The target was the ribonuclease P protein component from an unclassified Parcubacteria group organism.

Target sequence: MLPKPHRLNRSKDISHVFQKGRSFFTKILGFKVVKNHLGVSRFGIITSIKVEKRATKRNKIKRRIREIIRLKLPDIKEGYDFLIIALPPIVDKNYQEISETIHQILQKLKLLNK

Starting antibody Fv (heavy chain H: and light chain L:, each numbered sequentially; target residues carry no prefix): VH: EVQLVESGGGLIQPGGSLRLSCAASGLDFDFFDMSWVRQAPGKGLEWVSVINMAGTAEYADSVKGRFTISRDNSKNTLYLQMNSLRAEDTAVYYCARVNIAFDSWGQGTLVTVSS VL: DIQMTQSPSSLSASVGDRVTITCQASQDIEDFLNWYQQKPGKAPKLLIYDADTLHTGVPSRFSGSGSGTDFTFTISSLQPEDIATYYCQQGYGDSYTFGQGTRLEIK

Predicted structure:
Amino acid sequence: MLPKPHRLNRSKDISHVFQKGRSFFTKILGFKVVKNHLGVSRFGIITSIKVEKRATKRNKIKRRIREIIRLKLPDIKEGYDFLIIALPPIVDKNYQEISETIHQILQKLKLLNK
Amino acid sequence: EVQLVESGGGLIQPGGSLRLSCAASGLDFDFFDMSWVRQAPGKGLEWVSVINMAGTAEYADSVKGRFTISRDNSKNTLYLQMNSLRAEDTAVYYCARVNIAFDSWGQGTLVTVSS
Amino acid sequence: DIQMTQSPSSLSASVGDRVTITCQASQDIEDFLNWYQQKPGKAPKLLIYDADTLHTGVPSRFSGSGSGTDFTFTISSLQPEDIATYYCQQGYGDSYTFGQGTRLEIK
């Protein structure tokens, strides 16, 4: 579970990221990212029935992505709202492949502290 | 692989209307802003319009009020309705996906506005 | 309206040369500046986004730099397949604007 300040879960906030966020997508997942005014970064994870029809398997994908973000949280720049969108090929990927993909997206978007 | 295929171009008289379509495949179309970019013969690229995933649109000043961008997410299709066409609208019209930048382009469809 | 001015409008260079193209924005656009390559009869291709980040699959001889209003695109060692027109494009705010293009030819 992400710490509560880092959760993006209100419908209005999620809609704002969809409308105003900059998109960066790979084959297995993508990010939509927009600056916020909160001094902390917040994360929403989206999977659809297009990725996996069973809710339990979708929830497993979500939990895996949340865990990756939680572990990377100290390295991620604050002040952004993120939507992380799982795409269908993610079902064939292991934890390390997903973690590396997330890291590379953050690096290319200049969203890592360094 | 992402594929974008434009259609609906052709020859039309000034004052006429045309509707362009862009069929998209190899992507989750619903998650992307989509754009039209045009290029007059022998000239540079000109942005025409963008539509976000919620259906909110922005237009270049040169086409505002005459062109309407729209999308049908159930068909993975982007549209451009062009009304009150003028000779200066003659161009190849490209469909493009917005993924940080215009990272995927169709091959274009030619619109010729001539009497 | 953000205007983008590219220089030069055209240039000729030899294989192996370092090529530099500049782009100037009429206002501060942070680093939201992209570069495209267009070969004759083809759709444009994205090379660089956000001023300095190579798009996937783009050769490392291409690079970009700059922020604010002044941006530079560089080919470190020109290859024969680099014959094209190059465009900068701003992605700041709710609109997009292209530079007028730079036609690159091989001597």

All structures and outcomes here came from computational prediction, and none was checked by experiment.

The first round modified the binder through H:Asp30 to Glu and H:Ile100 to Leu, and predicted affinity fell sharply. H:Asp30 had formed a salt bridge with Lys50. H:Ile100, in CDR-H3, had packed against Arg22, Phe24 and Leu109 while hydrogen bonding backbone to backbone with Ser23. The variant had no reliable pose, leaving its contacts unknown.

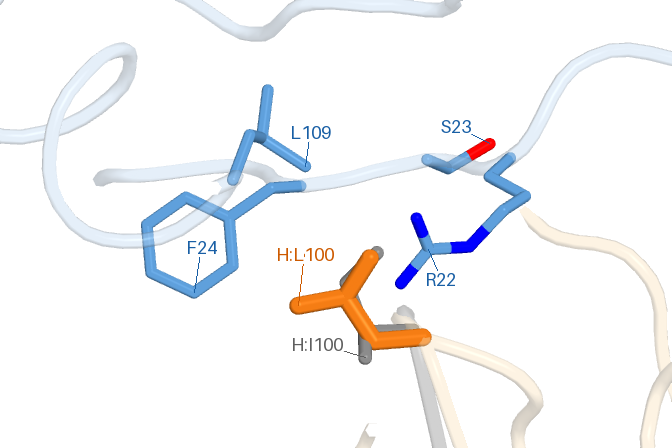
H:Ile100 to Leu beside Arg22, Ser23, Phe24 and Leu109, with the old side chain gray, the new one orange and target residues blue. Here and below, any dashes link polar atoms that lie close in one sampled model; the text follows the consensus of the predictions, so the two can differ.

The predicted affinity of the variant with H:Val98 to Tyr and H:Ile100 to Leu came out far behind the working design, still the starting sequence. H:Val98 had only grazed Ser23, and no dependable pose emerged. Tyrosine may have crowded the loop, or leucine may have lacked the beta-branching that suits an extended backbone beside a target strand.

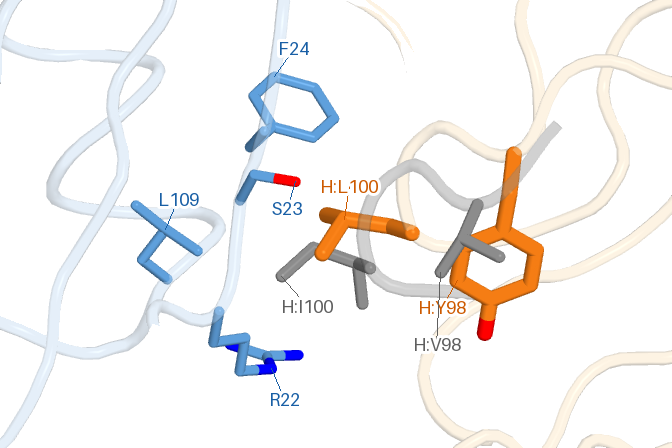
H:Ile100 to Leu and H:Val98 to Tyr, with Arg22, Ser23, Phe24 and Leu109.

With H:Ala57 to Pro and H:Asn99 to Phe, predicted binding was much weaker. H:Ala57 had made no lasting contact, whereas H:Asn99 had lain against Phe24 and Phe25 and hydrogen bonded to the Phe25 backbone. The placement became uncertain. A phenyl ring could not supply that bond, though proline might also have distorted CDR-H2.

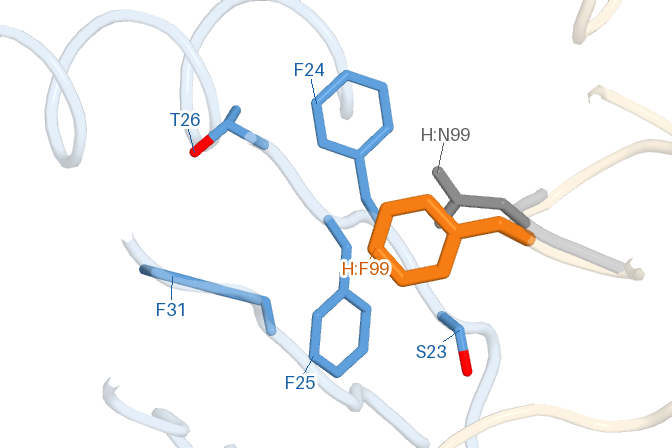
H:Asn99 to Phe overlaid on the earlier pose, with the target's Ser23, Phe24, Phe25, Thr26 and Phe31.

Next came H:Ile100 to Ser and L:Asp50 to Gly, and computed affinity dropped steeply. L:Asp50 had made a salt bridge with Arg22 and a backbone hydrogen bond to Lys110. No clear pose remained, plausibly because the smaller residues gave up both hydrophobic packing and charge pairing around Arg22.

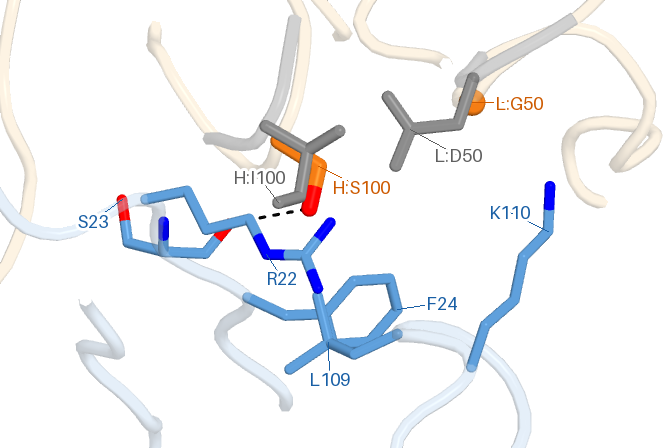
H:Ile100 to Ser and L:Asp50 to Gly, with Arg22, Ser23, Phe24, Leu109 and Lys110.

The variant with H:Asp33 to Ser and L:Asp50 to Ser trailed the working design in predicted affinity. Position H:33 lost its faint contact with Lys32. L:Ser50 kept the Lys110 bond and met Arg22 through a hydrogen bond in place of the salt bridge. Elsewhere, H:Asn52 lost its bond to the Gln19 backbone and H:Ile100 left Leu109. Removing two acids facing a basic target may have been costly.

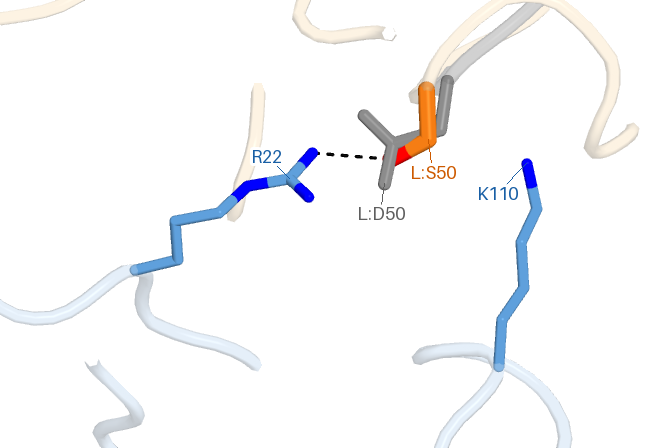
L:Asp50 to Ser, with Arg22 and Lys110.

With H:Phe32 to Leu and H:Asn99 to Leu, modelled binding came out far weaker. Both original residues had touched Phe25, and the variant could not be placed reliably. Losing an aromatic partner and a hydrogen bond together probably undermined that site.

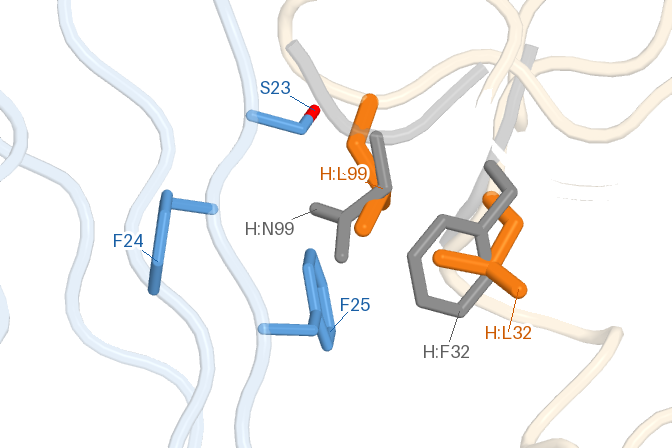
H:Asn99 to Leu and H:Phe32 to Leu, with Ser23, Phe24 and Phe25.

The following round introduced H:Asp28 to Glu and L:Tyr49 to Pro, and predicted affinity fell a long way. H:Glu28 kept the contact with Leu87 and reached Pro88. However, the framework residue L:Tyr49 had rested on Phe24, and proline made no lasting contact, while H:Ile100 came away from Arg22. The missing ring, or a strained backbone, seemed the likelier cause.

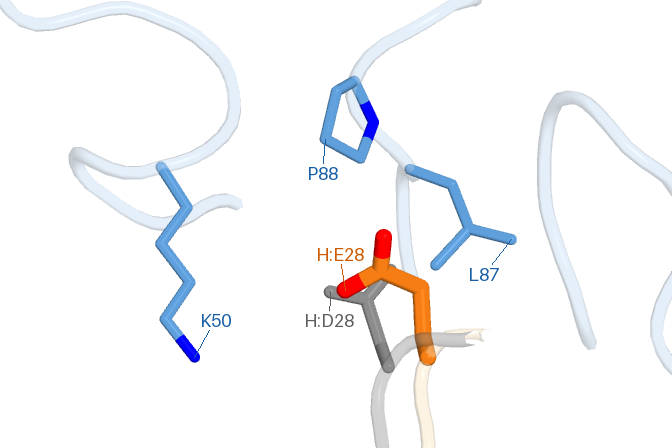
H:Asp28 to Glu, with Lys50, Leu87 and Pro88.

For H:Phe32 to Tyr with H:Ile100 to Leu, expected affinity was far below the working design. The old contacts with Phe25 and the neighboring strand residues could not be followed, as no pose was trustworthy. Every pairing containing H:Leu100 had fared this way, casting suspicion on it without isolating it.

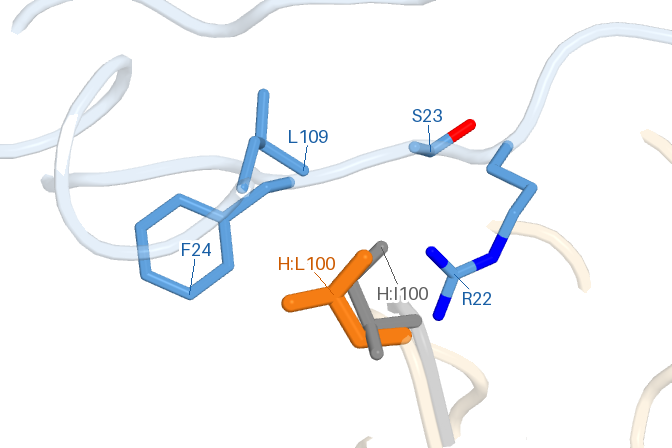
H:Ile100 to Leu, with Arg22, Ser23, Phe24 and Leu109.

With H:Ala54 to Ile and L:Phe32 to Pro, predicted binding was much weaker. H:Ala54 had touched Gln19, and L:Phe32 had lain against Arg22. The pose was unresolved, but proline removed a ring well suited to arginine and may have reshaped CDR-L1.

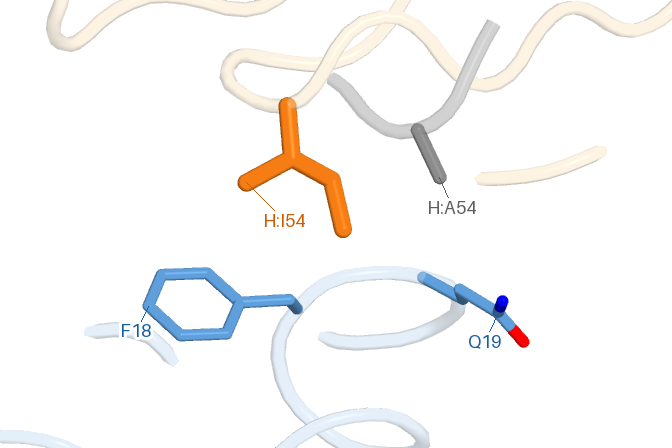
H:Ala54 to Ile, with Phe18 and Gln19.

The binder was then changed by H:Phe31 to Asp and H:Asn52 to Leu, and computed affinity declined sharply. H:Phe31 had nestled among Phe18, Phe25 and Ile85, and H:Asn52 had bonded to the Gln19 backbone. No convincing pose was found. A charge on a hydrophobic patch and a nonpolar group at a hydrogen-bonding site were both plausible liabilities.

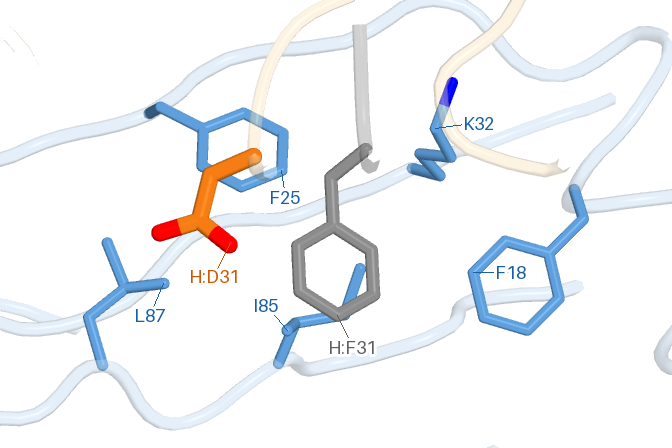
H:Phe31 to Asp, with Phe18, Phe25, Lys32, Ile85 and Leu87.

The predicted affinity of the variant with H:Ala54 to Arg and L:Asp50 to Asn came out ahead, and it became the working design. H:Arg54 packed on Phe18, whereas alanine had touched Gln19. L:Asn50 hydrogen bonded to Arg22 and kept the backbone bond to Lys110, so a charge there appeared dispensable. H:Asp28 and H:Phe31 gained packing on Pro88, and H:Asp30 on Lys50. Against that, H:Phe31 left Phe25, H:Asn52 lost its Gln19 bond and H:Ile100 left Leu109. Neither mutation could be credited alone.

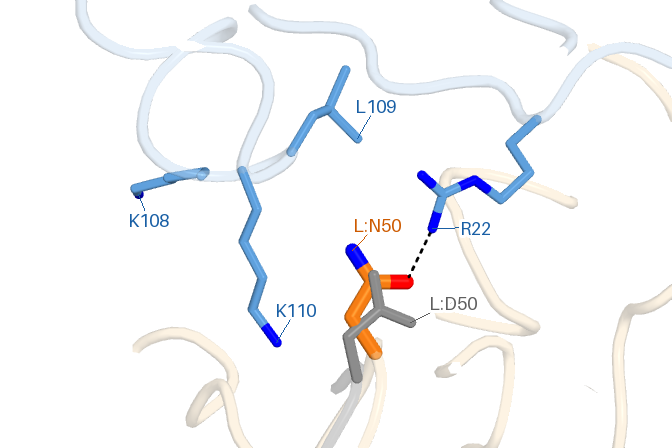
L:Asp50 to Asn, with Arg22, Lys108, Leu109 and Lys110.

With H:Asp30 to Glu and L:Phe32 to Leu, predicted binding was weaker than for the new working design. Glutamate lost the salt bridge and only brushed Lys50, suggesting that side-chain length mattered as well as charge. L:Leu32 still packed against Arg22. H:Ile100 regained Leu109, but H:Glu58 lost a hydrogen bond to Gln19 and L:Asp94 its packing on Lys20.

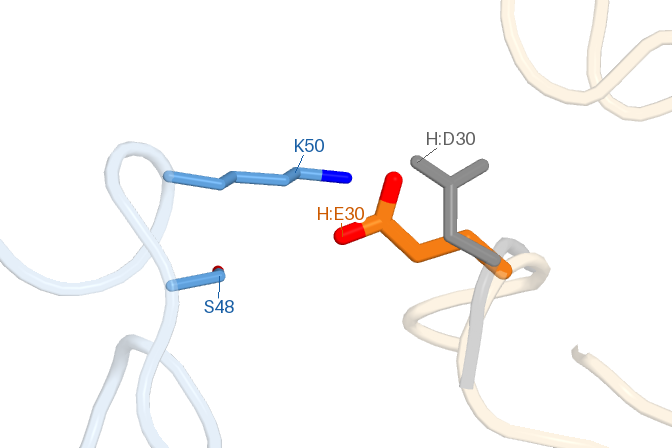
H:Asp30 to Glu, with Ser48 and Lys50.

The next round brought H:Phe31 to Tyr and H:Phe32 to Tyr in CDR-H1, and modelled affinity rose. H:Tyr31 retained Ile85, Leu87 and Pro88, recovered Phe25 and hydrogen bonded to Ser48. H:Tyr32 stayed on Phe25, while H:Asp30 lost some packing on Lys50. The pair probably helped by preserving the rings and adding a hydroxyl near the patch's polar edge. Both mutations were carried forward.

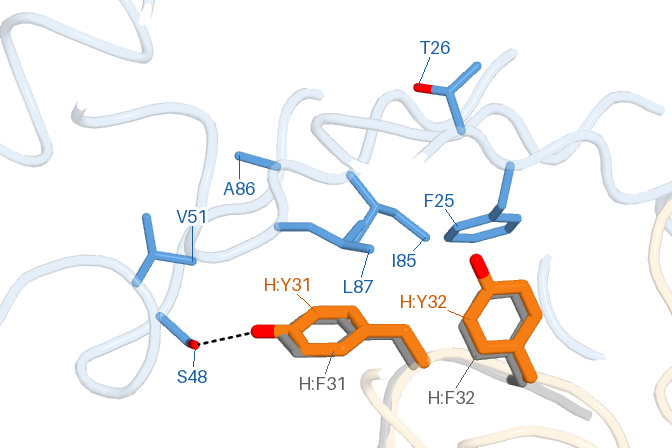
H:Phe31 to Tyr and H:Phe32 to Tyr, with Phe25, Thr26, Ser48, Val51, Ile85, Ala86 and Leu87.

The variant with H:Asp28 to Leu and L:Asp94 to Tyr surpassed the working design in predicted affinity and replaced it. H:Asp28 had only skimmed Leu87, Pro88 and Pro89, whereas leucine packed on Leu87. L:Tyr94, in CDR-L3, gave up a salt bridge with Lys20 but lay against both Gln19 and Lys20. H:Ile100 also returned to Leu109. Together, the added packing apparently outweighed the lost charge pair.

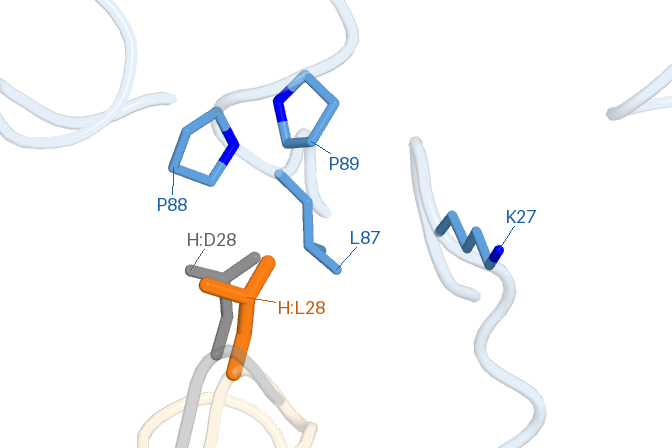
H:Asp28 to Leu, with Lys27, Leu87, Pro88 and Pro89.

With L:Tyr49 to Gln and L:Asp52 to Leu, expected binding came out weaker. L:Gln49 left Phe24 and merely grazed Lys108, and L:Leu52 traded the Lys110 salt bridge for a glancing contact. H:Asn99 picked up packing on Phe24, which seemingly did not compensate.

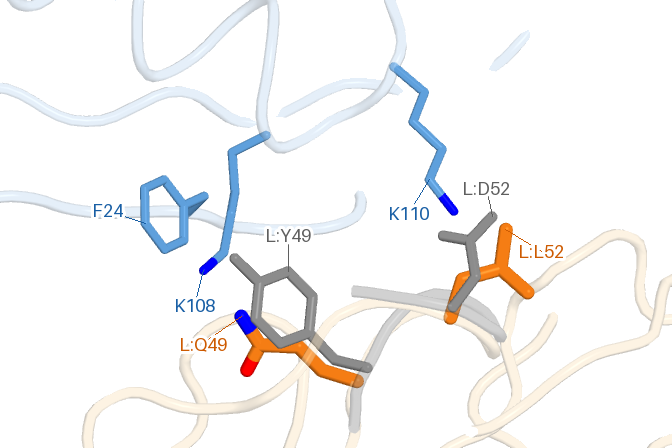
L:Tyr49 to Gln and L:Asp52 to Leu, with Phe24, Lys108 and Lys110.

The binder next received H:Asn99 to Leu and L:Tyr49 to Leu, and predicted affinity fell steeply. H:Leu99 packed on Phe24 and Phe25 but lacked the hydrogen bond to the Phe25 backbone. L:Leu49 lost Phe24 and found no stable partner. Hydrophobicity alone appeared a poor substitute for the amide and the ring.

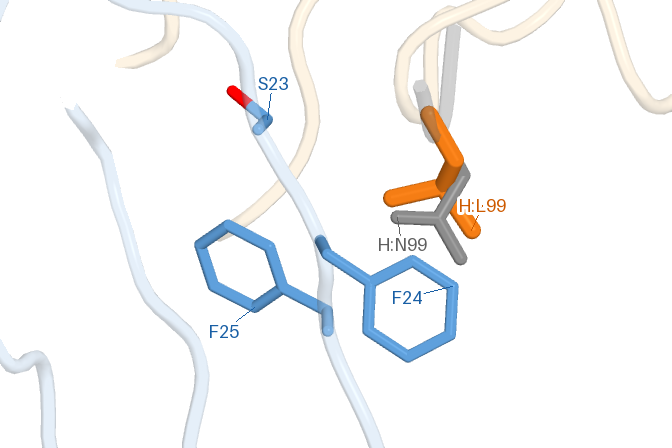
H:Asn99 to Leu, with Ser23, Phe24 and Phe25.

The computed affinity of the variant with L:Asn50 to Gln and L:Asp52 to Ile came out about even, and the working design was retained. Glutamine preserved the hydrogen bonds with Arg22, the Lys108 backbone and Lys110. L:Ile52 replaced the Lys110 salt bridge with packing, and H:Ile100 slipped off Leu109. That salt bridge therefore seemed replaceable in this setting.

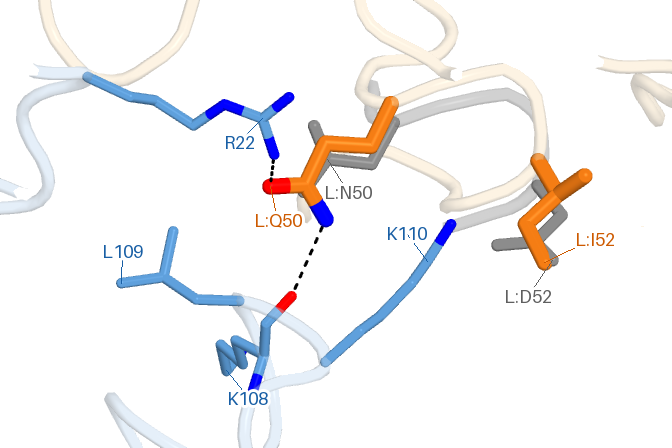
L:Asn50 to Gln and L:Asp52 to Ile, with Arg22, Lys108, Leu109 and Lys110.

With H:Asp30 to Gln and H:Asn99 to Tyr, predicted binding was far weaker, and no reliable pose emerged. Glutamine could not form the Lys50 salt bridge, and tyrosine was probably too bulky to reproduce asparagine's bond to the Phe25 backbone.

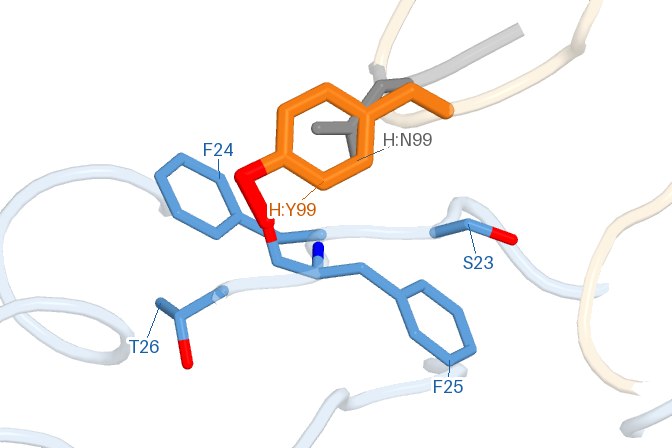
H:Asn99 to Tyr, with Ser23, Phe24, Phe25 and Thr26.

The best design overall carried H:Asp28 to Leu, H:Phe31 to Tyr, H:Phe32 to Tyr, H:Ala54 to Arg, L:Asp50 to Asn and L:Asp94 to Tyr. It was predicted to bind far better than the start, with a confidently modelled interface.

Final sequence: VH: EVQLVESGGGLIQPGGSLRLSCAASGLLFDYYDMSWVRQAPGKGLEWVSVINMRGTAEYADSVKGRFTISRDNSKNTLYLQMNSLRAEDTAVYYCARVNIAFDSWGQGTLVTVSS VL: DIQMTQSPSSLSASVGDRVTITCQASQDIEDFLNWYQQKPGKAPKLLIYNADTLHTGVPSRFSGSGSGTDFTFTISSLQPEDIATYYCQQGYGYSYTFGQGTRLEIK

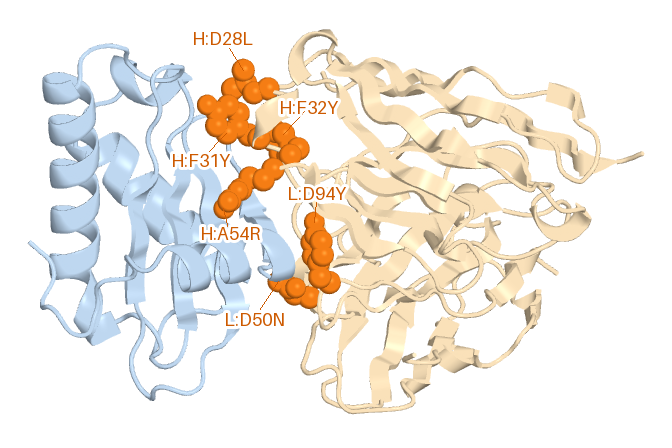
The whole final complex, with the target pale blue, the binder pale orange and side chains differing from the start as orange spheres.

Although mutations were always paired, the predictions consistently favored keeping H:Asn99 and H:Ile100, which hydrogen bonded to the target strand at Phe25 and Ser23. They favored aromatic rings at H:31 on Phe25, Ile85, Leu87 and Pro88, at H:32 on Phe25, at L:49 on Phe24 and at L:32 on Arg22. Around this core, they favored leucine at H:28 against Leu87, arginine at H:54 against Phe18 and tyrosine at L:94 along Gln19 and Lys20.

The target's basic residues were best met by a short acid at H:30 for Lys50 and an amide at L:50 for Arg22. The final model also paired H:Asp33 with Lys32, H:Glu58 with Lys20, L:Glu30 with Lys35, and L:Asp31 and L:Asp52 with Lys110, though L:52 appeared more tolerant. The predictions argued against bulky replacements at H:99, leucine or serine at H:100, longer side chains at H:30, an acid at H:31, and trading the interface's rings for proline or other nonaromatic residues.